# Design review: a minibinder against odorant-binding protein 16

The target was odorant-binding protein 16 from Mirini.

Target sequence: MKRLVFVLFTLCSLQWVSGITDELKQKAQAARLTCKQQVGLSDKEFNDWVKGIALPTTDGGTCCEVCACWMRELGYLTGGRVNLENMKAVNAQKWNNLAYVELGNKIDALCSDRVLQTGRKECEIAVDFRKCKTELIQQFGGPPKPGST

Starting binder sequence: SEEEAAARREIADDIRDFARANGIDPEKAERAIERLFRFADEQGLTVEEVIQEAEDRFDGPALLAILQLLAAK

Predicted starting complex, target first:
Amino acid sequence: MKRLVFVLFTLCSLQWVSGITDELKQKAQAARLTCKQQVGLSDKEFNDWVKGIALPTTDGGTCCEVCACWMRELGYLTGGRVNLENMKAVNAQKWNNLAYVELGNKIDALCSDRVLQTGRKECEIAVDFRKCKTELIQQFGGPPKPGST
Amino acid sequence: SEEEAAARREIADDIRDFARANGIDPEKAERAIERLFRFADEQGLTVEEVIQEAEDRFDGPALLAILQLLAAK
């Protein structure tokens, strides 16, 4: 009885961590290695960028090249434009909860609409897209909790 | 370990600084820090491994994701 309740509580706590598919984890890990190497970031510069602490000095004090690389490797940029269909497929791999998937899709669609893309370099698009997503995530307060709707 | 303890201190300071810079309630920042460390302990993960999971999901600042997910509870 107590052991079964503990196991169920642990499984509920793991849903934040375990809802992502293994396929996406592997793709993200490969993309991190590729983009660190391609831009020439040190481990510290890359990890600080991942945490959101600092923009890499090696990338000119922006995330222009590393953000563009990340979006290309995950399929978010194709043909020099944001690819919402690919982003939706990735969002479906991030969460077991449909409300979280749909919130991610909404944010991506809003940012795709707000960011100027025509006549721009991929790295400029990527910087603006990341800035837009950061702002909207703060505005919406993150994914809704189960049962809140 | 002494290395993990130092990493946790550094991450805690980063979360506090991020929250302050973005107008996020310091009480929410402290709750997220406590929950982050408890979660890492329960899972047998380093704090950096937990942050990598947040980055994989949000495609953006991992500290914002941690603040949103852990402190909202």

All structures and binding changes here were predicted by computation, not measured.

## F58→G/D59→H

In the starting binder, F58 rested against target W95 and P143, while D59 hydrogen-bonded to target W70 and Y76 and formed salt bridges with K94 and K133. Replacing them with glycine and histidine sent computed binding down sharply, and the variant could not be placed reliably on the target. Losing the aromatic ring, the carboxylate or both was the likely cause.

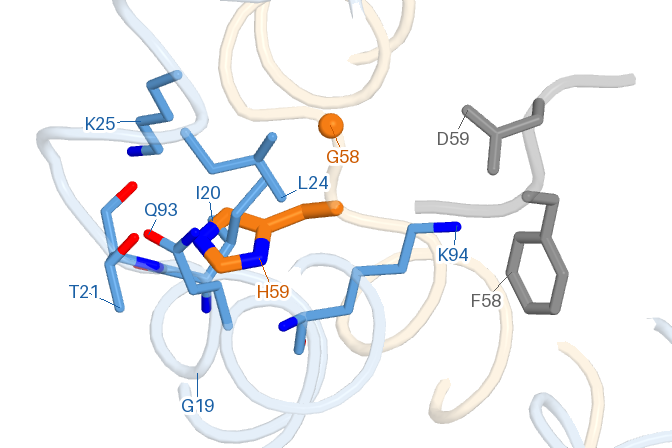
F58→G/D59→H laid onto the earlier pose near target I20, L24 and K94, with old side chains gray, new ones orange and target residues blue. These views use one predicted model apiece and draw its polar contacts as dashes; a bond that most other predictions lack is treated as absent in the text.

## G60→S/A62→L

Binder G60 grazed target V50 and R130, and A62 made backbone-to-backbone hydrogen bonds with target V50 and K51. With serine and leucine in their places, predicted affinity decreased. No dependable binding mode emerged; larger side chains may have crowded a spot where the two backbones came close.

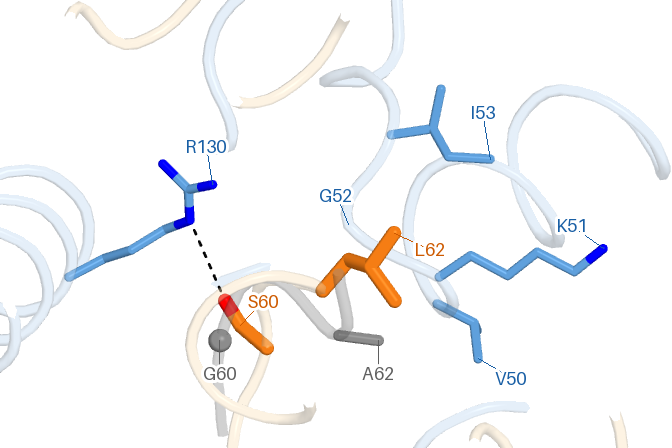
G60→S/A62→L beside target V50, K51, G52, I53 and R130.

## N22→E/E48→S

This variant put glutamate at binder N22, which only brushed target Q138, and serine at binder E48, which had no lasting target contact. The pair was predicted to destabilize the complex. The binder's placement became uncertain, a result that such sparse contacts did not explain.

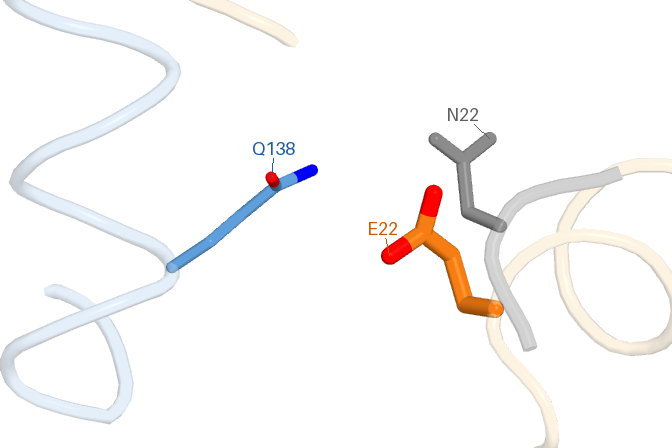
N22→E beside target Q138.

## P61→G/Q68→F

Glycine replaced binder P61, which lay against target G52 and T134, and phenylalanine replaced binder Q68, which met target G141. Computed binding was essentially unchanged, so the starting design remained the running best.

F68 kept the contact with target G141, while G61 only skimmed target K51. The backbone of binder G60 gained hydrogen bonds to target G52 and R130, but binder F58 lost target P143, and binder A62 lost its bond to target V50. These gains and losses may have cancelled.

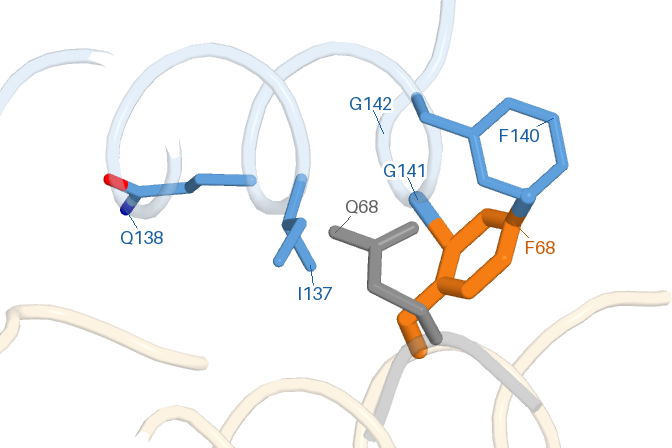
Q68→F near target I137, Q138 and G141.

## D59→F/A72→Y

Phenylalanine took the place of binder D59, the partner of target W70, Y76, K94 and K133, and tyrosine replaced binder A72, which lightly touched target K145. Predicted affinity decreased, and the bound arrangement was unresolved. Despite the aromatic neighbors at position 59, a ring probably could not make up for the lost hydrogen bonds and charge pairing.

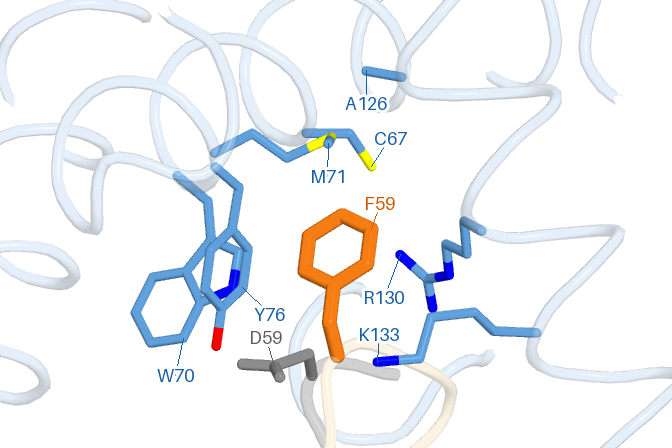
D59→F among target W70, Y76, R130 and K133.

## D59→L/P61→S

Here binder D59, with the same polar partners, became leucine, and binder P61, next to target G52 and T134, became serine. Computed binding went down steeply, leaving no trustworthy pose. Leucine is close to aspartate in size but cannot pair with lysines, which suggested that filling the space was not enough. Removing proline may also have loosened the loop.

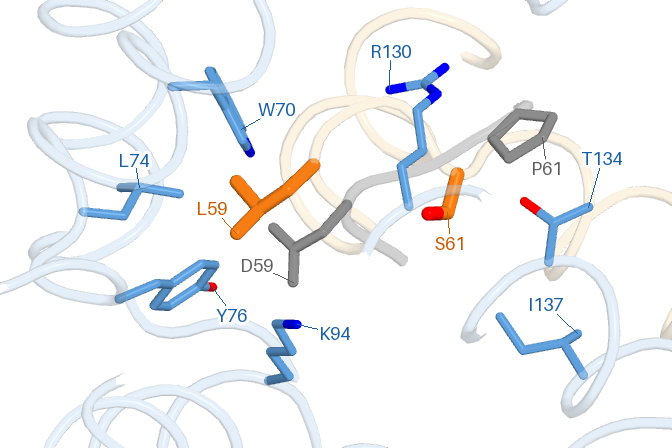
D59→L/P61→S laid onto the earlier pose, with target W70, Y76, K94 and T134.

## I51→V/E55→N

Binder I51, in marginal contact with target K51, was shortened to valine. Binder E55, which formed a salt bridge with target R32 and leaned on V50, became asparagine. The variant was predicted to stabilize the complex and became the running best.

N55 hydrogen-bonded to target R32 and stayed against target V50. V51 remained peripheral, and binder F58 gained contact with target I137. The shorter side chains may have let the helix settle more favorably, although neither substitution was tested alone.

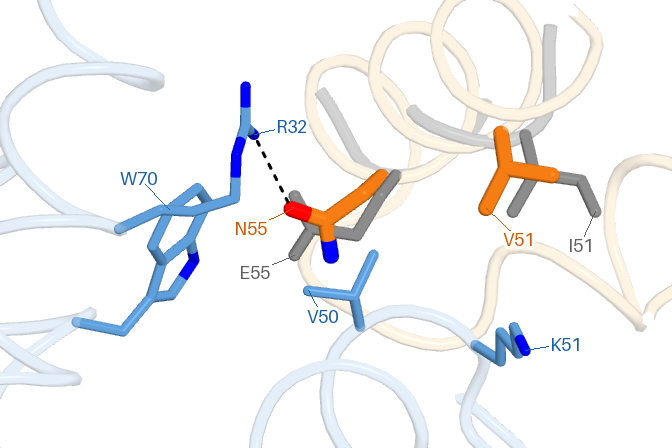
I51→V/E55→N with target R32, V50, K51 and W70.

## I11→V/L69→F

Valine replaced binder I11, which sat against target K51, and phenylalanine replaced binder L69, which touched target W16 and P143. Predicted affinity held about level, and neither substitution was kept.

F69 retained both partners and also reached target W95, Y100 and G142, while binder F58 picked up target W16. V11 hardly reached target K51. That loss may have offset the ring's packing, or the added contacts may have been worth little.

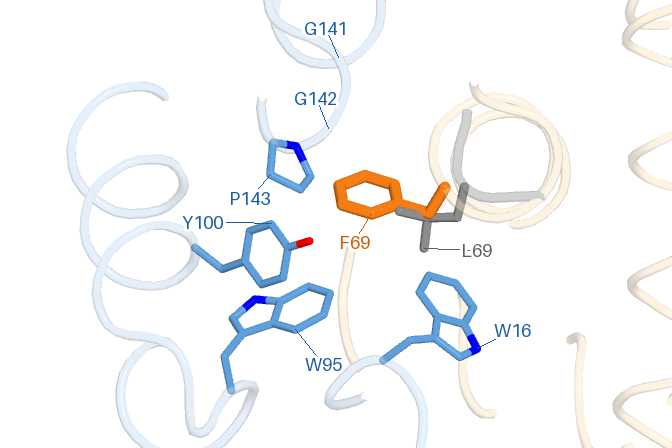
L69→F among target W16, W95, Y100, G142 and P143.

## D14→L/G60→Y

In the running best, binder D14 formed a salt bridge with target K51 and touched I53, while binder G60 lay at the edge of target V50 and R130. Changing them to leucine and tyrosine brought computed binding down.

Binder L14 kept target I53 but lost the salt bridge, and Y60 settled against target L55 and R130. The binder shifted toward target P146 and G147, and its N55 left target R32 and V50. The bulky tyrosine may have forced this move, with the missing charge adding to the cost.

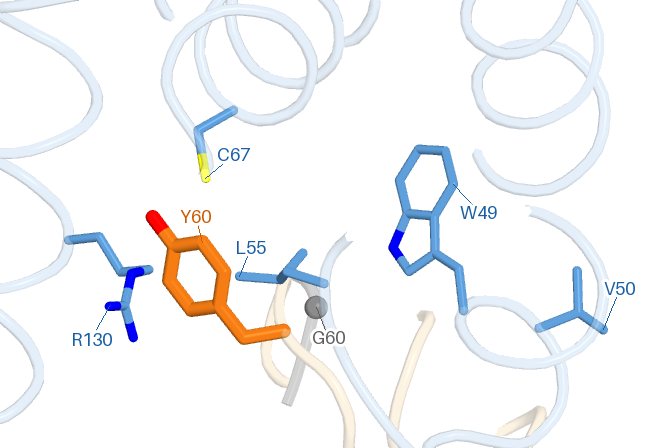
G60→Y near target V50, L55 and R130.

## Q43→M/L64→K

Binder Q43, which contacted target V17, became methionine, and binder L64, which lay across target T134 and Q138, became lysine. This was predicted to destabilize the complex severely.

M43 still met target V17, but K64 gave up the leucine's packing and made a backbone hydrogen bond with target G52. In the shifted pose, binder I11 lost target K51, and binder N55 lost target R32 and V50. Placing a charge where a nonpolar side chain had fitted was a plausible cause.

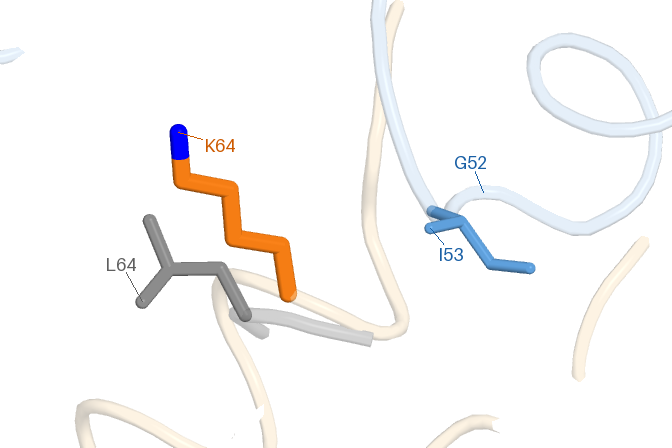
L64→K near target G52 and I53, with the old binder laid onto the new pose.

## L63→F/A65→F

Binder L63 touched target K51 and I53 and shared a backbone hydrogen bond with K51, whereas binder A65 had no consistent partner. When both became phenylalanine, predicted affinity increased, and the pair joined I51→V/E55→N in the running best.

F63 kept the bond and packing with target K51, and F65 reached target T134 and I137. Binder Q68 gained a hydrogen bond to the backbone of target G141, though binder I11 lost target K51. The new packing at position 65 offered a likely explanation, but its contribution was not isolated.

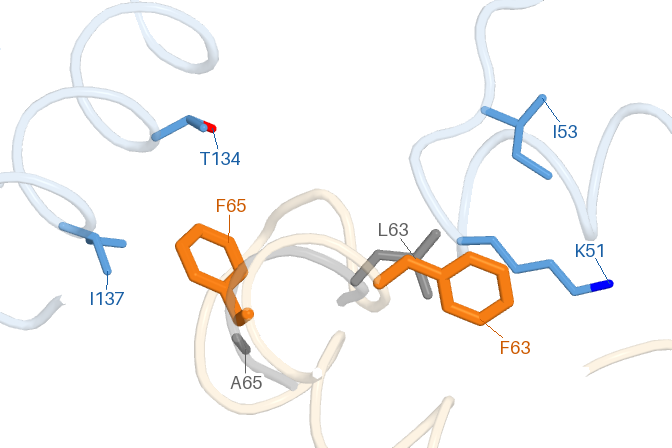
L63→F/A65→F with target K51, I53, T134 and I137.

## V51→L/N55→E

Leucine replaced binder V51, which grazed target V50 and K51. Binder N55, hydrogen-bonded to target R32 and resting on V50, reverted to glutamate. Computed binding fell far below that of the running best, and no reliable pose was found. This helix face may have preferred compact side chains, but the starting design had accommodated E55, so leucine or the changed surroundings probably mattered too.

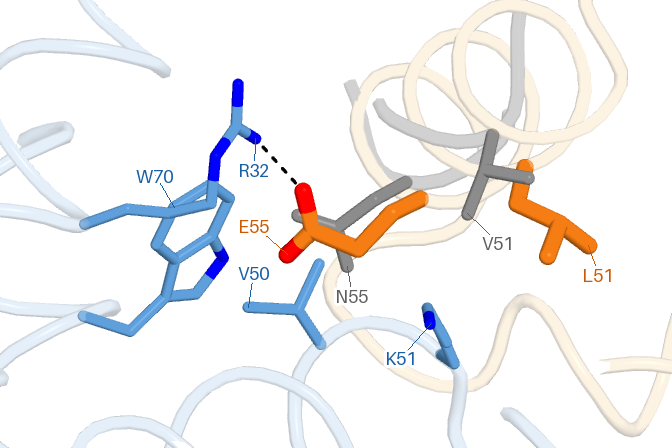
V51→L/N55→E beside target R32, V50, K51 and W70.

## F39→Y/F63→Q

Binder F39, nestled against target S13, L14 and W16, became tyrosine, and binder F63, bonded through its backbone to target K51, became glutamine. A large decrease in predicted affinity followed.

The binder moved, taking Y39 to target P146 and leaving Q63 with only faint contacts to target G52, I53 and A54. Binder E10 replaced D14 as the salt-bridge partner of target K51, and binder V50 lost target W16. Added polarity at either packing position may have unseated the binder.

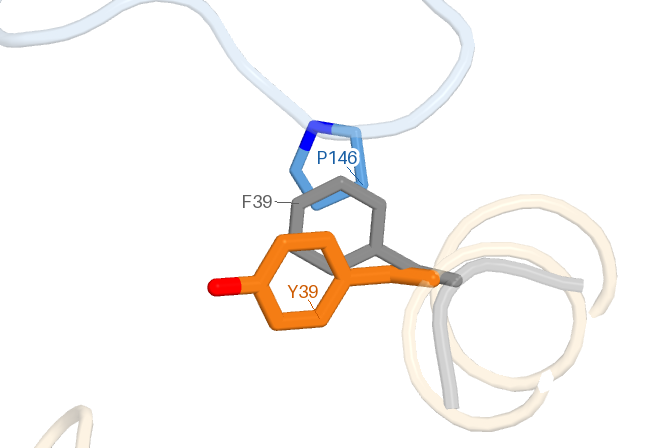
F39→Y near target P146, with the old binder laid onto the new pose.

## L70→P/A72→L

Near the binder's C-terminus, proline replaced L70, which touched target W16, and leucine replaced A72, which had no stable contact. Computed binding stayed roughly the same, and the running best was retained.

P70 met target K145, while L72 found no partner. Binder F18 and Q43 gained packing, but binder V50 lost target W16 and binder Q68 lost its bond to target G141. Proline was perhaps tolerated because it came at the end of the helix.

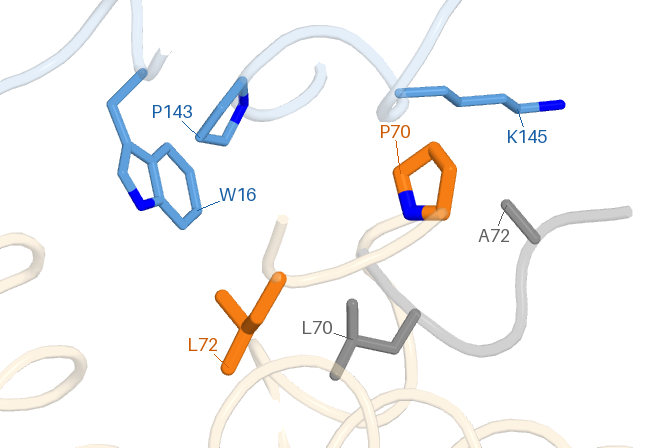
L70→P/A72→L near target W16, P143 and K145, with the old binder laid onto the new pose.

## N55→Q/D59→R

Binder N55, the partner of target R32 and V50, was lengthened to glutamine. Binder D59, still held by target W70, Y76, K94 and K133, became arginine. The substitutions were predicted to destabilize the complex greatly, and its geometry could not be established. Arginine presumably removed the salt bridges and brought a positive charge toward the target's lysines; glutamine's share was unknown.

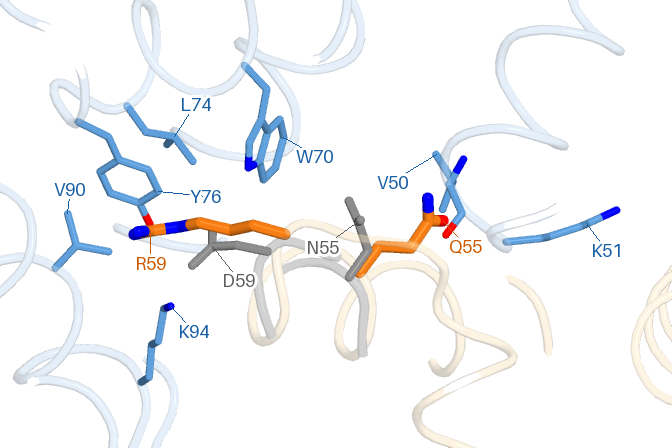
N55→Q/D59→R laid onto the earlier pose, with target V50, W70, Y76 and K94.

## F63→D/Q68→F

Aspartate replaced binder F63, which lay against target K51. Phenylalanine replaced binder Q68, which hydrogen-bonded to the backbone of target I137 and G141 and touched Q138. Predicted affinity decreased markedly, with no credible pose remaining.

Q68→F had appeared earlier in a neutral variant, which pointed toward the loss of nonpolar packing at position 63. However, the glutamine had since acquired hydrogen bonds, so replacing it may have cost more here.

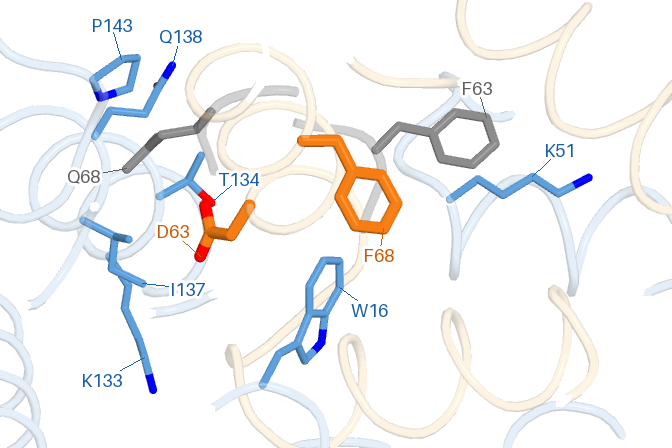
F63→D/Q68→F laid onto the earlier pose, with target K51, I137 and Q138.

## D56→F/F63→L

Binder D56, which formed a salt bridge with target R32 and touched I20 and A28, became phenylalanine. Binder F63, against target K51, returned to leucine. There was little change in computed binding, and the variant was not carried forward.

F56 traded the salt bridge for packing against target L24, A28 and K94 and a backbone hydrogen bond to K94. L63 preserved the contacts with target K51. Losses at target W16 and V17, or the smaller side chain at 63, may have balanced any gain.

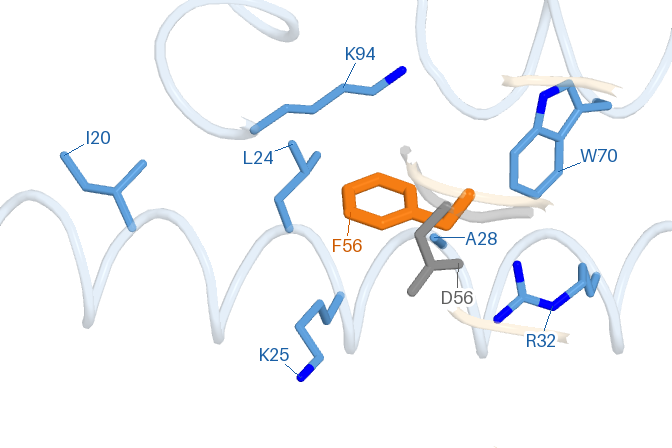
D56→F among target I20, L24, A28, R32 and K94.

## D59→G/I66→L

Binder D59, with its hydrogen bonds to target W70 and Y76 and salt bridges to K94 and K133, became glycine. Binder I66, which rested on target W16, became leucine. Predicted affinity dropped far below that of the running best, and the binder had no well-defined position on the target. Stripping away the carboxylate was a likelier cause than the conservative change at 66, in keeping with the other substitutions at 59.

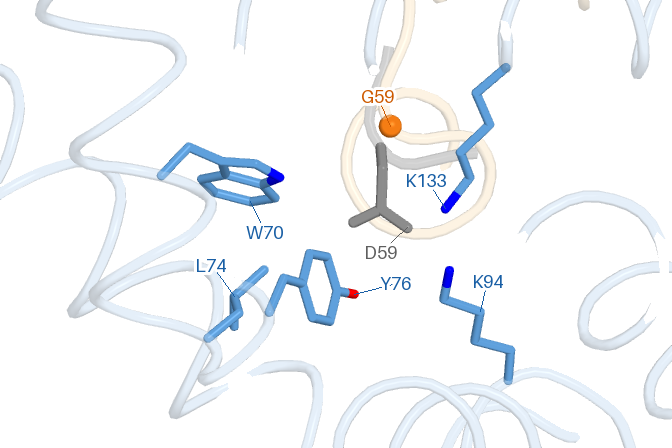
D59→G laid onto the earlier pose, with target W70, L74, Y76, K94 and K133.

## A54→V/D56→F

Valine replaced binder A54, which contacted target W16, and phenylalanine again replaced binder D56 beside target I20, A28 and R32, this time with binder F63 retained. Computed binding went up substantially, making this variant the running best.

The pose shifted, and F56 lay among target I20, L24, A28, W70, L74 and K94, with a backbone hydrogen bond to K94. V54 had no persistent target contact. Binder F18 gained target I53 and binder Q52 made a backbone hydrogen bond with target R32, while binder E53 lost its salt bridge with target K25.

Fuller burial of the ring in a largely hydrophobic pocket probably outweighed the lost salt bridges. Since D56→F/F63→L had been neutral, any benefit of F56 appeared to depend on V54, F63 or both.

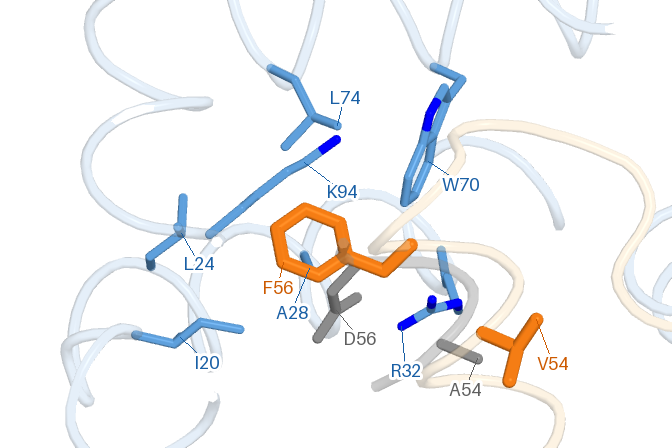
A54→V/D56→F with target I20, L24, A28, R32, W70, L74 and K94.

## I51→V/A54→V/E55→N/D56→F/L63→F/A65→F

The best design overall carried these six substitutions. Its predicted affinity was far above that of the starting binder, and its interface was modelled with confidence.

Final binder sequence: SEEEAAARREIADDIRDFARANGIDPEKAERAIERLFRFADEQGLTVEEVVQEVNFRFDGPAFLFILQLLAAK

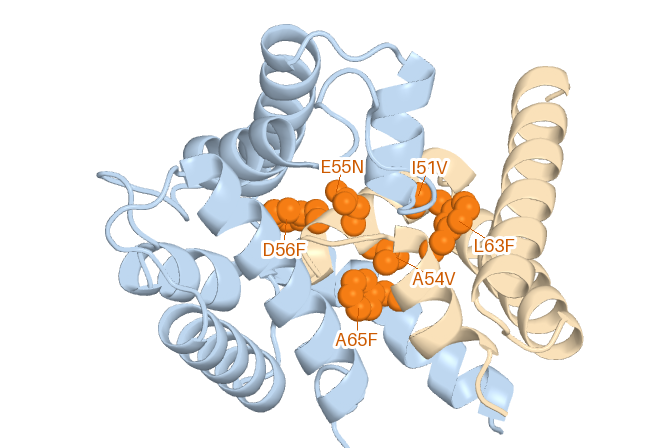
The final complex, with the target pale blue, the binder pale orange and the side chains that differ from the start as orange spheres.

## What the target wants from a binder

The predictions most consistently favored aspartate at binder position 59, paired with target K94 and K133 and hydrogen-bonded to W70 and Y76. Every variant that replaced it lost computed binding, although each also carried a second substitution. Beside it, binder R57 and F58 lay against target W95, and the backbone at 62 and 63 bonded to that of target V50 and K51.

Around this polar anchor, the predictions favored nonpolar packing: phenylalanine at 56 in the pocket lined by target I20, L24, W70 and L74, accompanied by binder V54; phenylalanine at 63 against target K51 and I53; and leucine at 64 with phenylalanine at 65 along target T134, I137 and Q138. They also preferred the compact pairing of binder V51 and N55.

Changes to avoid, on the evidence of paired substitutions, included polar or charged side chains at 63, lysine at 64, and added bulk at 60 and 62, where the binder ran close to the target. Extra contacts alone, as with F69, did not ensure higher predicted affinity.